Mutating a nanobody against the ferredoxin-like domain of a DAHP synthase

Target, a bacterial DAHP synthase ferredoxin-like domain-containing protein: MLIIMKKSADESAQVHIKEYLINRNFDIHQSTGANRVIIGVIGDTEKLEPADLEAMPGVLQVIRINKEE

Starting nanobody (VHH): QVQLVESGGGLVQAGGSLTLSCVASGRTSGIFLMGWFRQAPGKEREFVAAIIRRSGSTNYADSVKGRFTISRDDAKNTVYLQMNSLKPEETAVYYCAAIWRERTGGNFNWDMYWGQGTQVTVSS

Predicted starting complex, target first:
Amino acid sequence: MLIIMKKSADESAQVHIKEYLINRNFDIHQSTGANRVIIGVIGDTEKLEPADLEAMPGVLQVIRINKEE
Amino acid sequence: QVQLVESGGGLVQAGGSLTLSCVASGRTSGIFLMGWFRQAPGKEREFVAAIIRRSGSTNYADSVKGRFTISRDDAKNTVYLQMNSLKPEETAVYYCAAIWRERTGGNFNWDMYWGQGTQVTVSS
């Protein structure tokens, strides 16, 4: 699962979504390129609803990916 | 760097169809995913559709499911958006986007690239 953050998202928005995931026993892999913050979610992501994450402040889009990708 | 060039926008009647194309060039081997966003005047960009390059797995915004289809031609580094049963509220600039990924040891460097946009106008 990939979480694409809005360009306008600040550090507090990133912290909130990371804490949400860590509190639910997910690991995260974050990398920041020149243009956008992207958060990779590691764990049993079938238990996560993309719509719930997309409602969080600063989230542009959530995209499901397979583990082979 | 990756460059993205959209085409296929234009004027169409409500209920009509259009196909958008996006050609990627540059460091295209690093592209993980390609997709489409759109931006109506006075609004933020919103997600429309995405396709993962290797698996072909697709994601759609709920508002376009069943009407829009994203596809790809990897030999041409091109993605397509087939838009059917268009509604006037879908008038927007449509932007091609690519999520670029590079492996660095046990981690990834992620980035996102945008095209210039193509105008789609759906008249009632």

The site combines hydrophobic strand residues of the target (Leu2, Ile4, Ile38, Leu60, Ile63), a more polar stretch from His29 to Arg36, and a tail ending in Glu69. Both chains are numbered sequentially, without an antibody scheme. All structures and effects on binding described here come from a computer model, not from experiments. Each step mutates the incumbent, the best design so far, and mutations carry forward only when they produce a new incumbent.

What do the CDR3 mutations Asn107Ser, Asn109Leu and Trp110Met do together?

Result: Computed binding holds level. Met110 keeps tryptophan's contact with target Ser31 but lets go of Leu2 and Ile38. In possible compensation, its backbone hydrogen-bonds to that of target Thr32, against which Leu109 also rests. Ser107, like the asparagine, only grazes target His29.

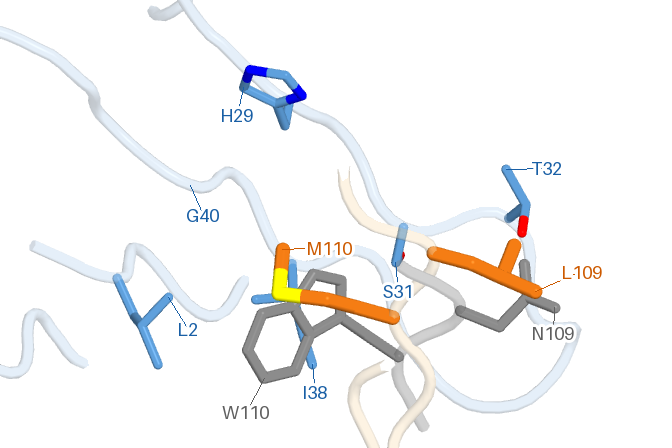
Trp110Met and Asn109Leu near target Leu2, Ser31, Thr32 and Ile38, with old side chains gray, new ones orange and target residues blue. In every panel, a dashed line is a polar contact in that particular model; some don't hold up in repeat predictions, and the text doesn't count them.

How does the binder respond to Leu33Ile in CDR1, Asn59Phe in CDR2 and Phe108Gln in CDR3?

Result: The set is predicted to be neutral. Ile33 meets target Ile63 as leucine does, and the larger Phe59 settles against target Ile63 and Arg64. Gln108, however, gives up the packing and backbone hydrogen bond with target His29, so gains and losses may cancel.

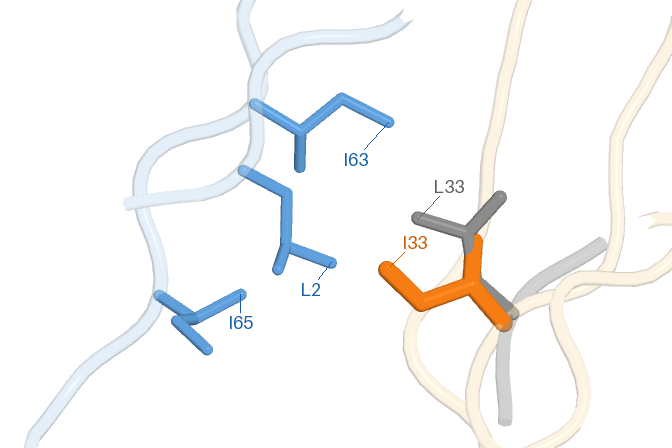
Leu33Ile beside target Leu2, Ile63 and Ile65.

What follows from Asn107His alone in CDR3?

Result: It is predicted to be tolerated, without gain. The histidine ring lies against target His29, which asparagine hardly reaches, but this closer contact seems to add little.

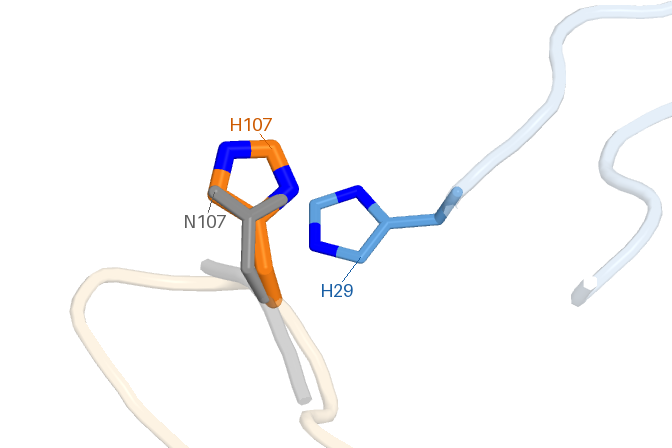
Asn107His beside target His29, with the old binder laid onto the new pose.

What about Ser55Asn in CDR2 with Asn107Pro and Trp110Ile in CDR3?

Result: Computed binding goes down. The model cannot place this binder reliably, so its new contacts are unknown. The mutations replace a serine that hydrogen-bonds to target Glu69 and a ring that covers target Leu2, Ser31 and Ile38, while proline restricts the loop backbone. None can be blamed individually.

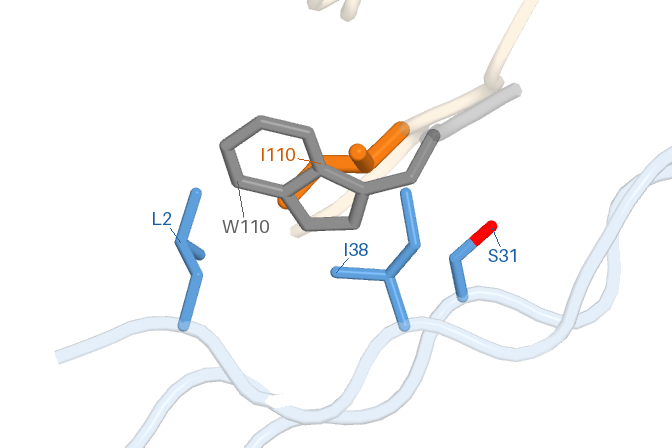
Trp110Ile with target Leu2, Ser31 and Ile38.

How do Phe32Met in CDR1 and Phe108Asn and Asp111Gln in CDR3 fare?

Result: Together they are predicted to be neutral. Met32 stays on target Glu69 but leaves Leu2 and Ile65. Asn108 retains the hydrogen bond to target His29, which uses the binder's backbone. Gln111 loses aspartate's hydrogen bonds to target Asn35, suggesting that these are dispensable.

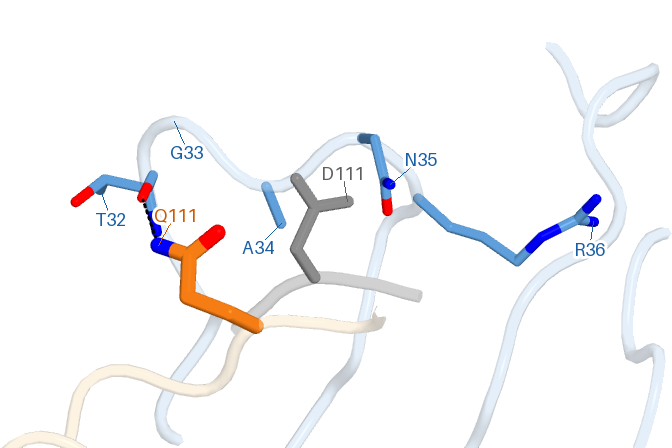
Asp111Gln beside the target loop from Thr32 to Arg36.

What does Trp110His do by itself in CDR3?

Result: Computed binding is essentially unchanged, and the starting design is still the incumbent. His110 covers target Leu2, Ser31 and Ile38 as tryptophan does, and its backbone hydrogen-bonds to Ser31. A smaller ring apparently suffices.

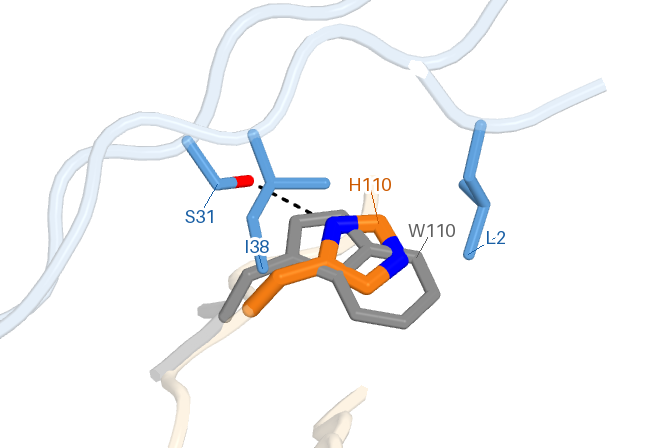
Trp110His against target Leu2, Ser31 and Ile38.

What is the effect of Ser57Arg in CDR2?

Result: Computed binding goes up sharply, and this design becomes the incumbent. Serine only brushes target Asn66 and Glu69. Arginine forms a salt bridge with Glu69 and a hydrogen bond to the backbone of target Arg64, so its length and positive charge probably suit the acidic tail. Elsewhere, binder Arg101 gains a hydrogen bond to the Glu69 backbone, and binder Trp110 picks up target Ile65 as binder Ile52 leaves it.

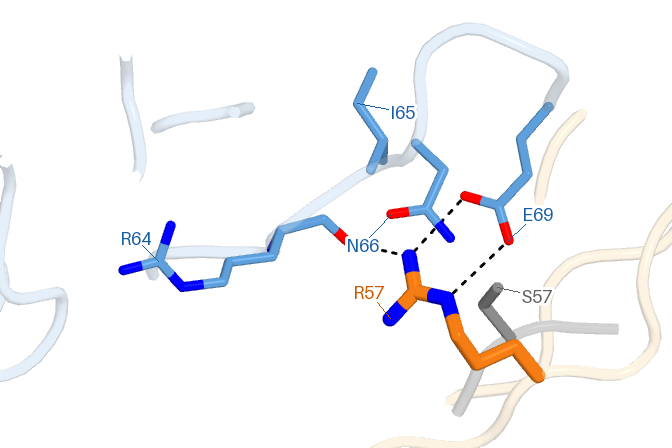
Ser57Arg with target Arg64, Ile65, Asn66 and Glu69.

What happens with Asp111Phe in CDR3?

Result: The mutation is predicted to be beneficial and joins Arg57 in the incumbent. Aspartate's hydrogen bonds to target Ala34 and Asn35 give way to a ring resting on Ala34. Partly burying a charge is costly, so a hydrophobic side chain may suit this loop better. Binder Asn109 also gains a hydrogen bond to target His29 and contact with Ser31, while binder Ile99 reaches target Leu2.

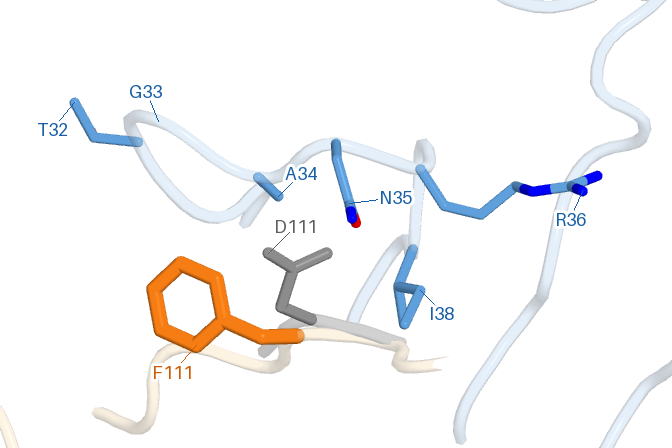
Asp111Phe beside target Gly33, Ala34, Asn35 and Ile38.

Where do Gly30Ser in CDR1 and Arg101Ile and Asn109Pro in CDR3 lead?

Result: They are predicted to be strongly deleterious. Ile101 cannot supply arginine's hydrogen bond to the backbone of target Glu69, and Pro109 loses the hydrogen bond to target His29 and most of its contact with Ser31. Position 30 has no lasting contact either way. The lost polar links are the likely cause, though this step does not separate them.

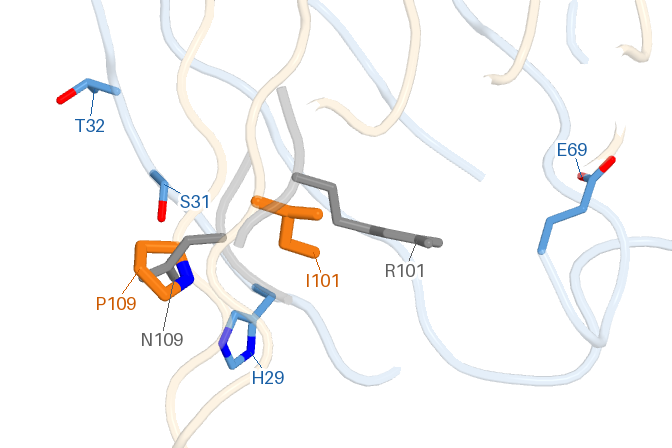
Asn109Pro and Arg101Ile with target His29, Ser31, Thr32 and Glu69.

How does Ser55Asn in CDR2 combine with Ile99Phe and Met112Leu in CDR3?

Result: Computed binding goes down steeply, and no dependable arrangement of the complex emerges. In the incumbent, Ser55 bonds to target Glu69, Ile99 sits on target Leu2 and Ile4, and Met112 lies on target Ile4 and Arg36. Reshaping both side chains over Ile4 may spoil the fit, but any of the mutations could contribute.

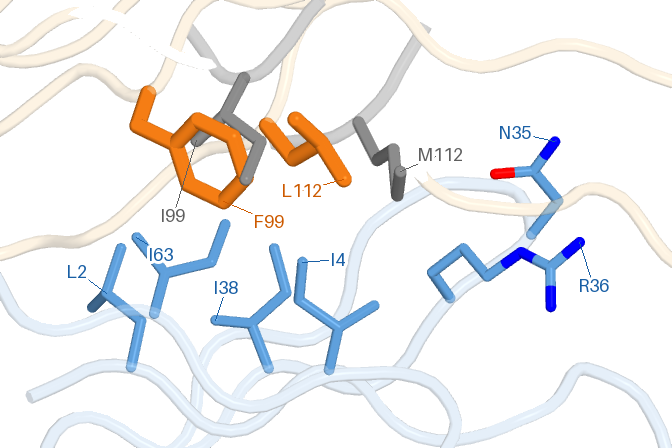
Met112Leu and Ile99Phe near target Leu2, Ile4, Asn35 and Arg36.

What does Trp110His do now that Arg57 and Phe111 are present?

Result: It is again predicted to be tolerated, and the incumbent keeps tryptophan. Histidine loses target Ile65 but preserves the packing with target Leu2 and Ile38 and the backbone hydrogen bond to Ser31, which seem to be enough.

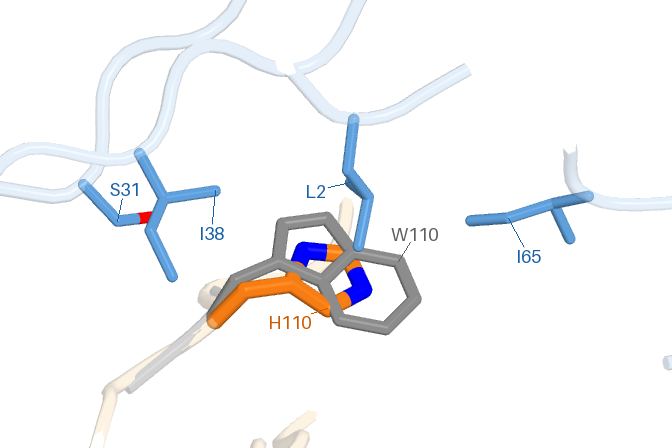
Trp110His with target Leu2, Ser31, Ile38 and Ile65.

What does the CDR2 mutation Ser55Asn do in isolation?

Result: It is predicted to be damaging. Asparagine trades serine's hydrogen bond to target Glu69 for bonds with target Ile65 and Lys67, and the binder shifts. Binder Phe32 and Ile52 come off Glu69, and binder Arg57 ends up near the similarly positive target Arg64. The new bonds may draw the binder into a less favorable position.

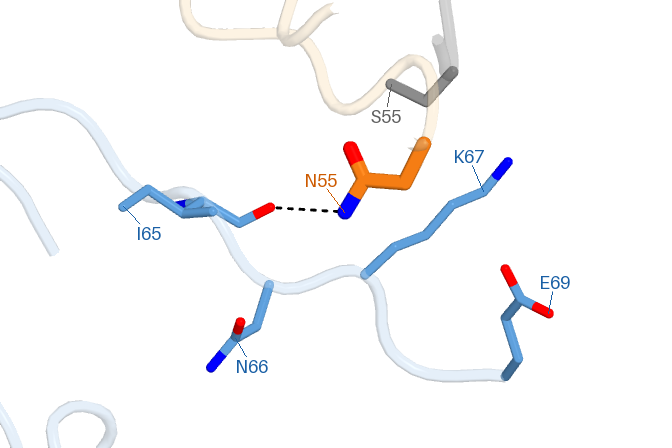
Ser55Asn beside target Ile65, Asn66, Lys67 and Glu69.

What comes of Ser55Gly and Asn59Leu in CDR2 with Phe108Tyr in CDR3?

Result: The combination is predicted to be advantageous, and all three enter the incumbent. Gly55 gives up the hydrogen bond to target Glu69, Leu59 only skims target Ile63 as asparagine does, and Tyr108 keeps the backbone hydrogen bond to target His29. Binder Leu33 regains Ile63, but the contacts do not clearly explain the gain or single out a mutation. Serine's bond appears dispensable, so its loss alone is unlikely to explain the trouble with Asn55.

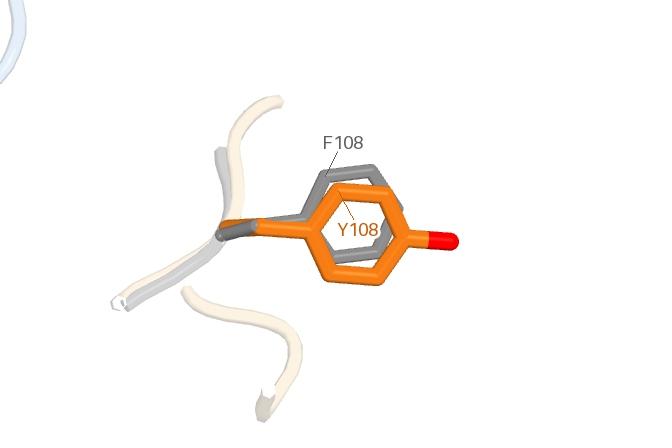
Phe108Tyr, with no target residue near enough to draw.

How does Ile99Tyr in CDR3 affect the design?

Result: Computed binding goes down by a wide margin. Tyrosine keeps isoleucine's contacts with target Leu2 and Ile4 and adds Ile63. Yet binder Asn109 loses target His29 and Ser31, and binder Phe32 loses target Glu69. The bulky ring plausibly unsettles the surrounding interface, even though it touches more of the target itself.

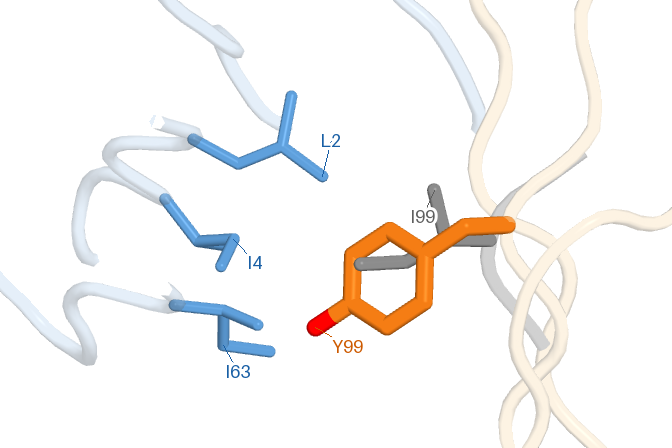
Ile99Tyr against target Leu2, Ile4 and Ile63.

What about Phe32Tyr, Leu59Gly and Phe111Ser, one in each CDR?

Result: This set is predicted to be severely damaging, and its placement on the target is too uncertain to read. It adds a hydroxyl to the ring lying on target Ile65 and Glu69 and strips hydrophobic bulk from two lightly contacting positions. Any of these could matter.

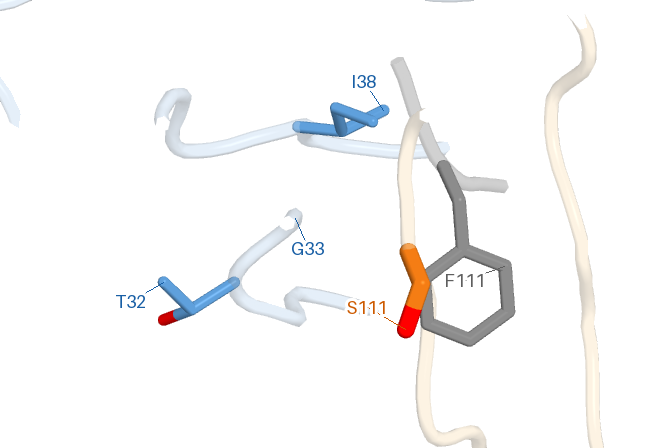
Phe111Ser near target Thr32, Gly33 and Ile38.

What does Phe111Gly do alone in CDR3?

Result: Computed binding goes down. In this incumbent Phe111 only brushes target Thr32, Gly33 and Ile38, and glycine makes similarly faint contact with Ala34 and Ile38. However, binder Leu33 leaves target Ile63, and binder Asn109 no longer lies against target Ser31. A side chain here may help by steadying the loop.

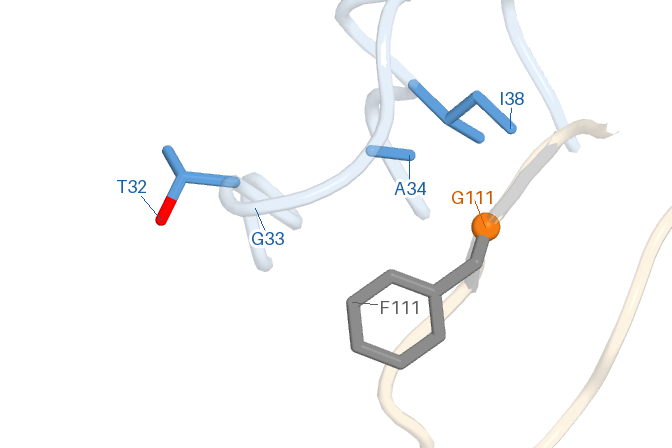
Phe111Gly near target Thr32, Gly33, Ala34 and Ile38.

How does Phe111Leu compare?

Result: It is predicted to be neutral, so Phe111 stays. Leucine rests on target Ala34, although binder Asn109 again loses its packing with target Ser31. That loss alone therefore seems harmless, and the position appears to favor hydrophobic bulk, with or without a ring.

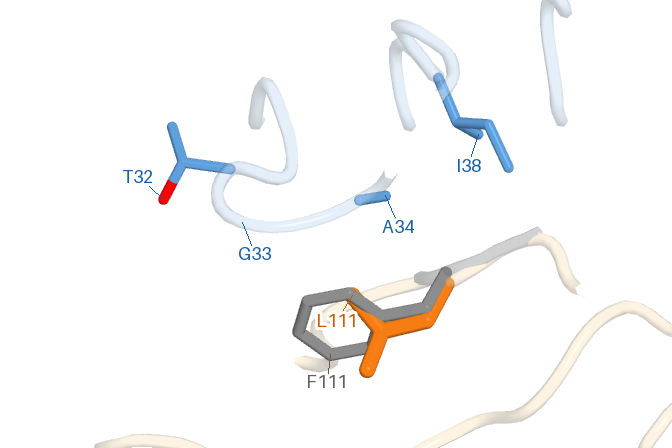
Phe111Leu near target Thr32, Gly33, Ala34 and Ile38.

What happens with Phe32His in CDR1, Ile52Pro in CDR2 and Ile99Leu in CDR3?

Result: They are predicted to be highly deleterious, and the model finds no trustworthy binding position. The incumbent's Phe32 and Ile52 both lie against target Glu69, and its Ile99 against target Leu2 and Ile4. A more polar ring, a constrained backbone or altered branching could each disturb that packing.

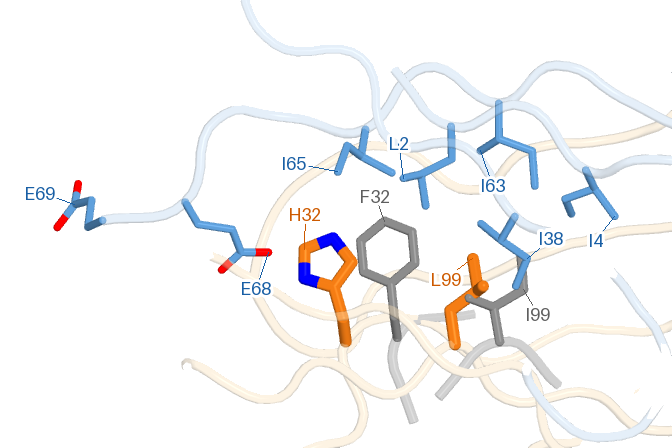
Phe32His and Ile99Leu with target Leu2, Ile4, Ile65 and Glu69.

The best design overall carries Ser55Gly, Ser57Arg, Asn59Leu, Phe108Tyr and Asp111Phe. Its computed binding is far better than that of the starting nanobody, and its interface is predicted with confidence.

Final sequence: QVQLVESGGGLVQAGGSLTLSCVASGRTSGIFLMGWFRQAPGKEREFVAAIIRRGGRTLYADSVKGRFTISRDDAKNTVYLQMNSLKPEETAVYYCAAIWRERTGGNYNWFMYWGQGTQVTVSS

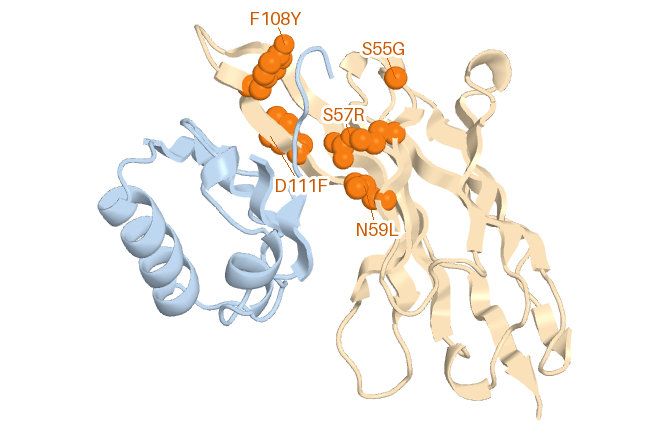
The whole final complex, with the target pale blue, the binder pale orange and the side chains that differ from the start as orange spheres.

The predictions favor a binder that meets the target's acidic tail with long, positive side chains. Binder Arg57, paired with target Glu69, brings the clearest gain, while binder Arg54 and Arg101 hydrogen-bond to the tail's backbone and Phe32 and Ile52 lie against it. Position 55 accepts serine or, alongside Leu59 and Tyr108, glycine.

Over the target's hydrophobic strands, the predictions favor compact Ile99 on target Leu2 and Ile4, with tryptophan or histidine at binder position 110 covering target Leu2 and Ile38. Binder Leu33, Met112 and the framework residues Phe37 and Phe47 complete the packing, though none is tested alone. Along the polar stretch, the favored design uses Asn109 to hydrogen-bond with target His29 and Ser31, and a hydrophobic phenylalanine or leucine at binder position 111.

The binder residues to avoid, on the predictions for single mutations, are tyrosine at 99, asparagine at 55 and glycine at 111. Proline at 52, 107 or 109 and phenylalanine or leucine at 99 also deserve caution, although they appear only in combinations that lower computed binding.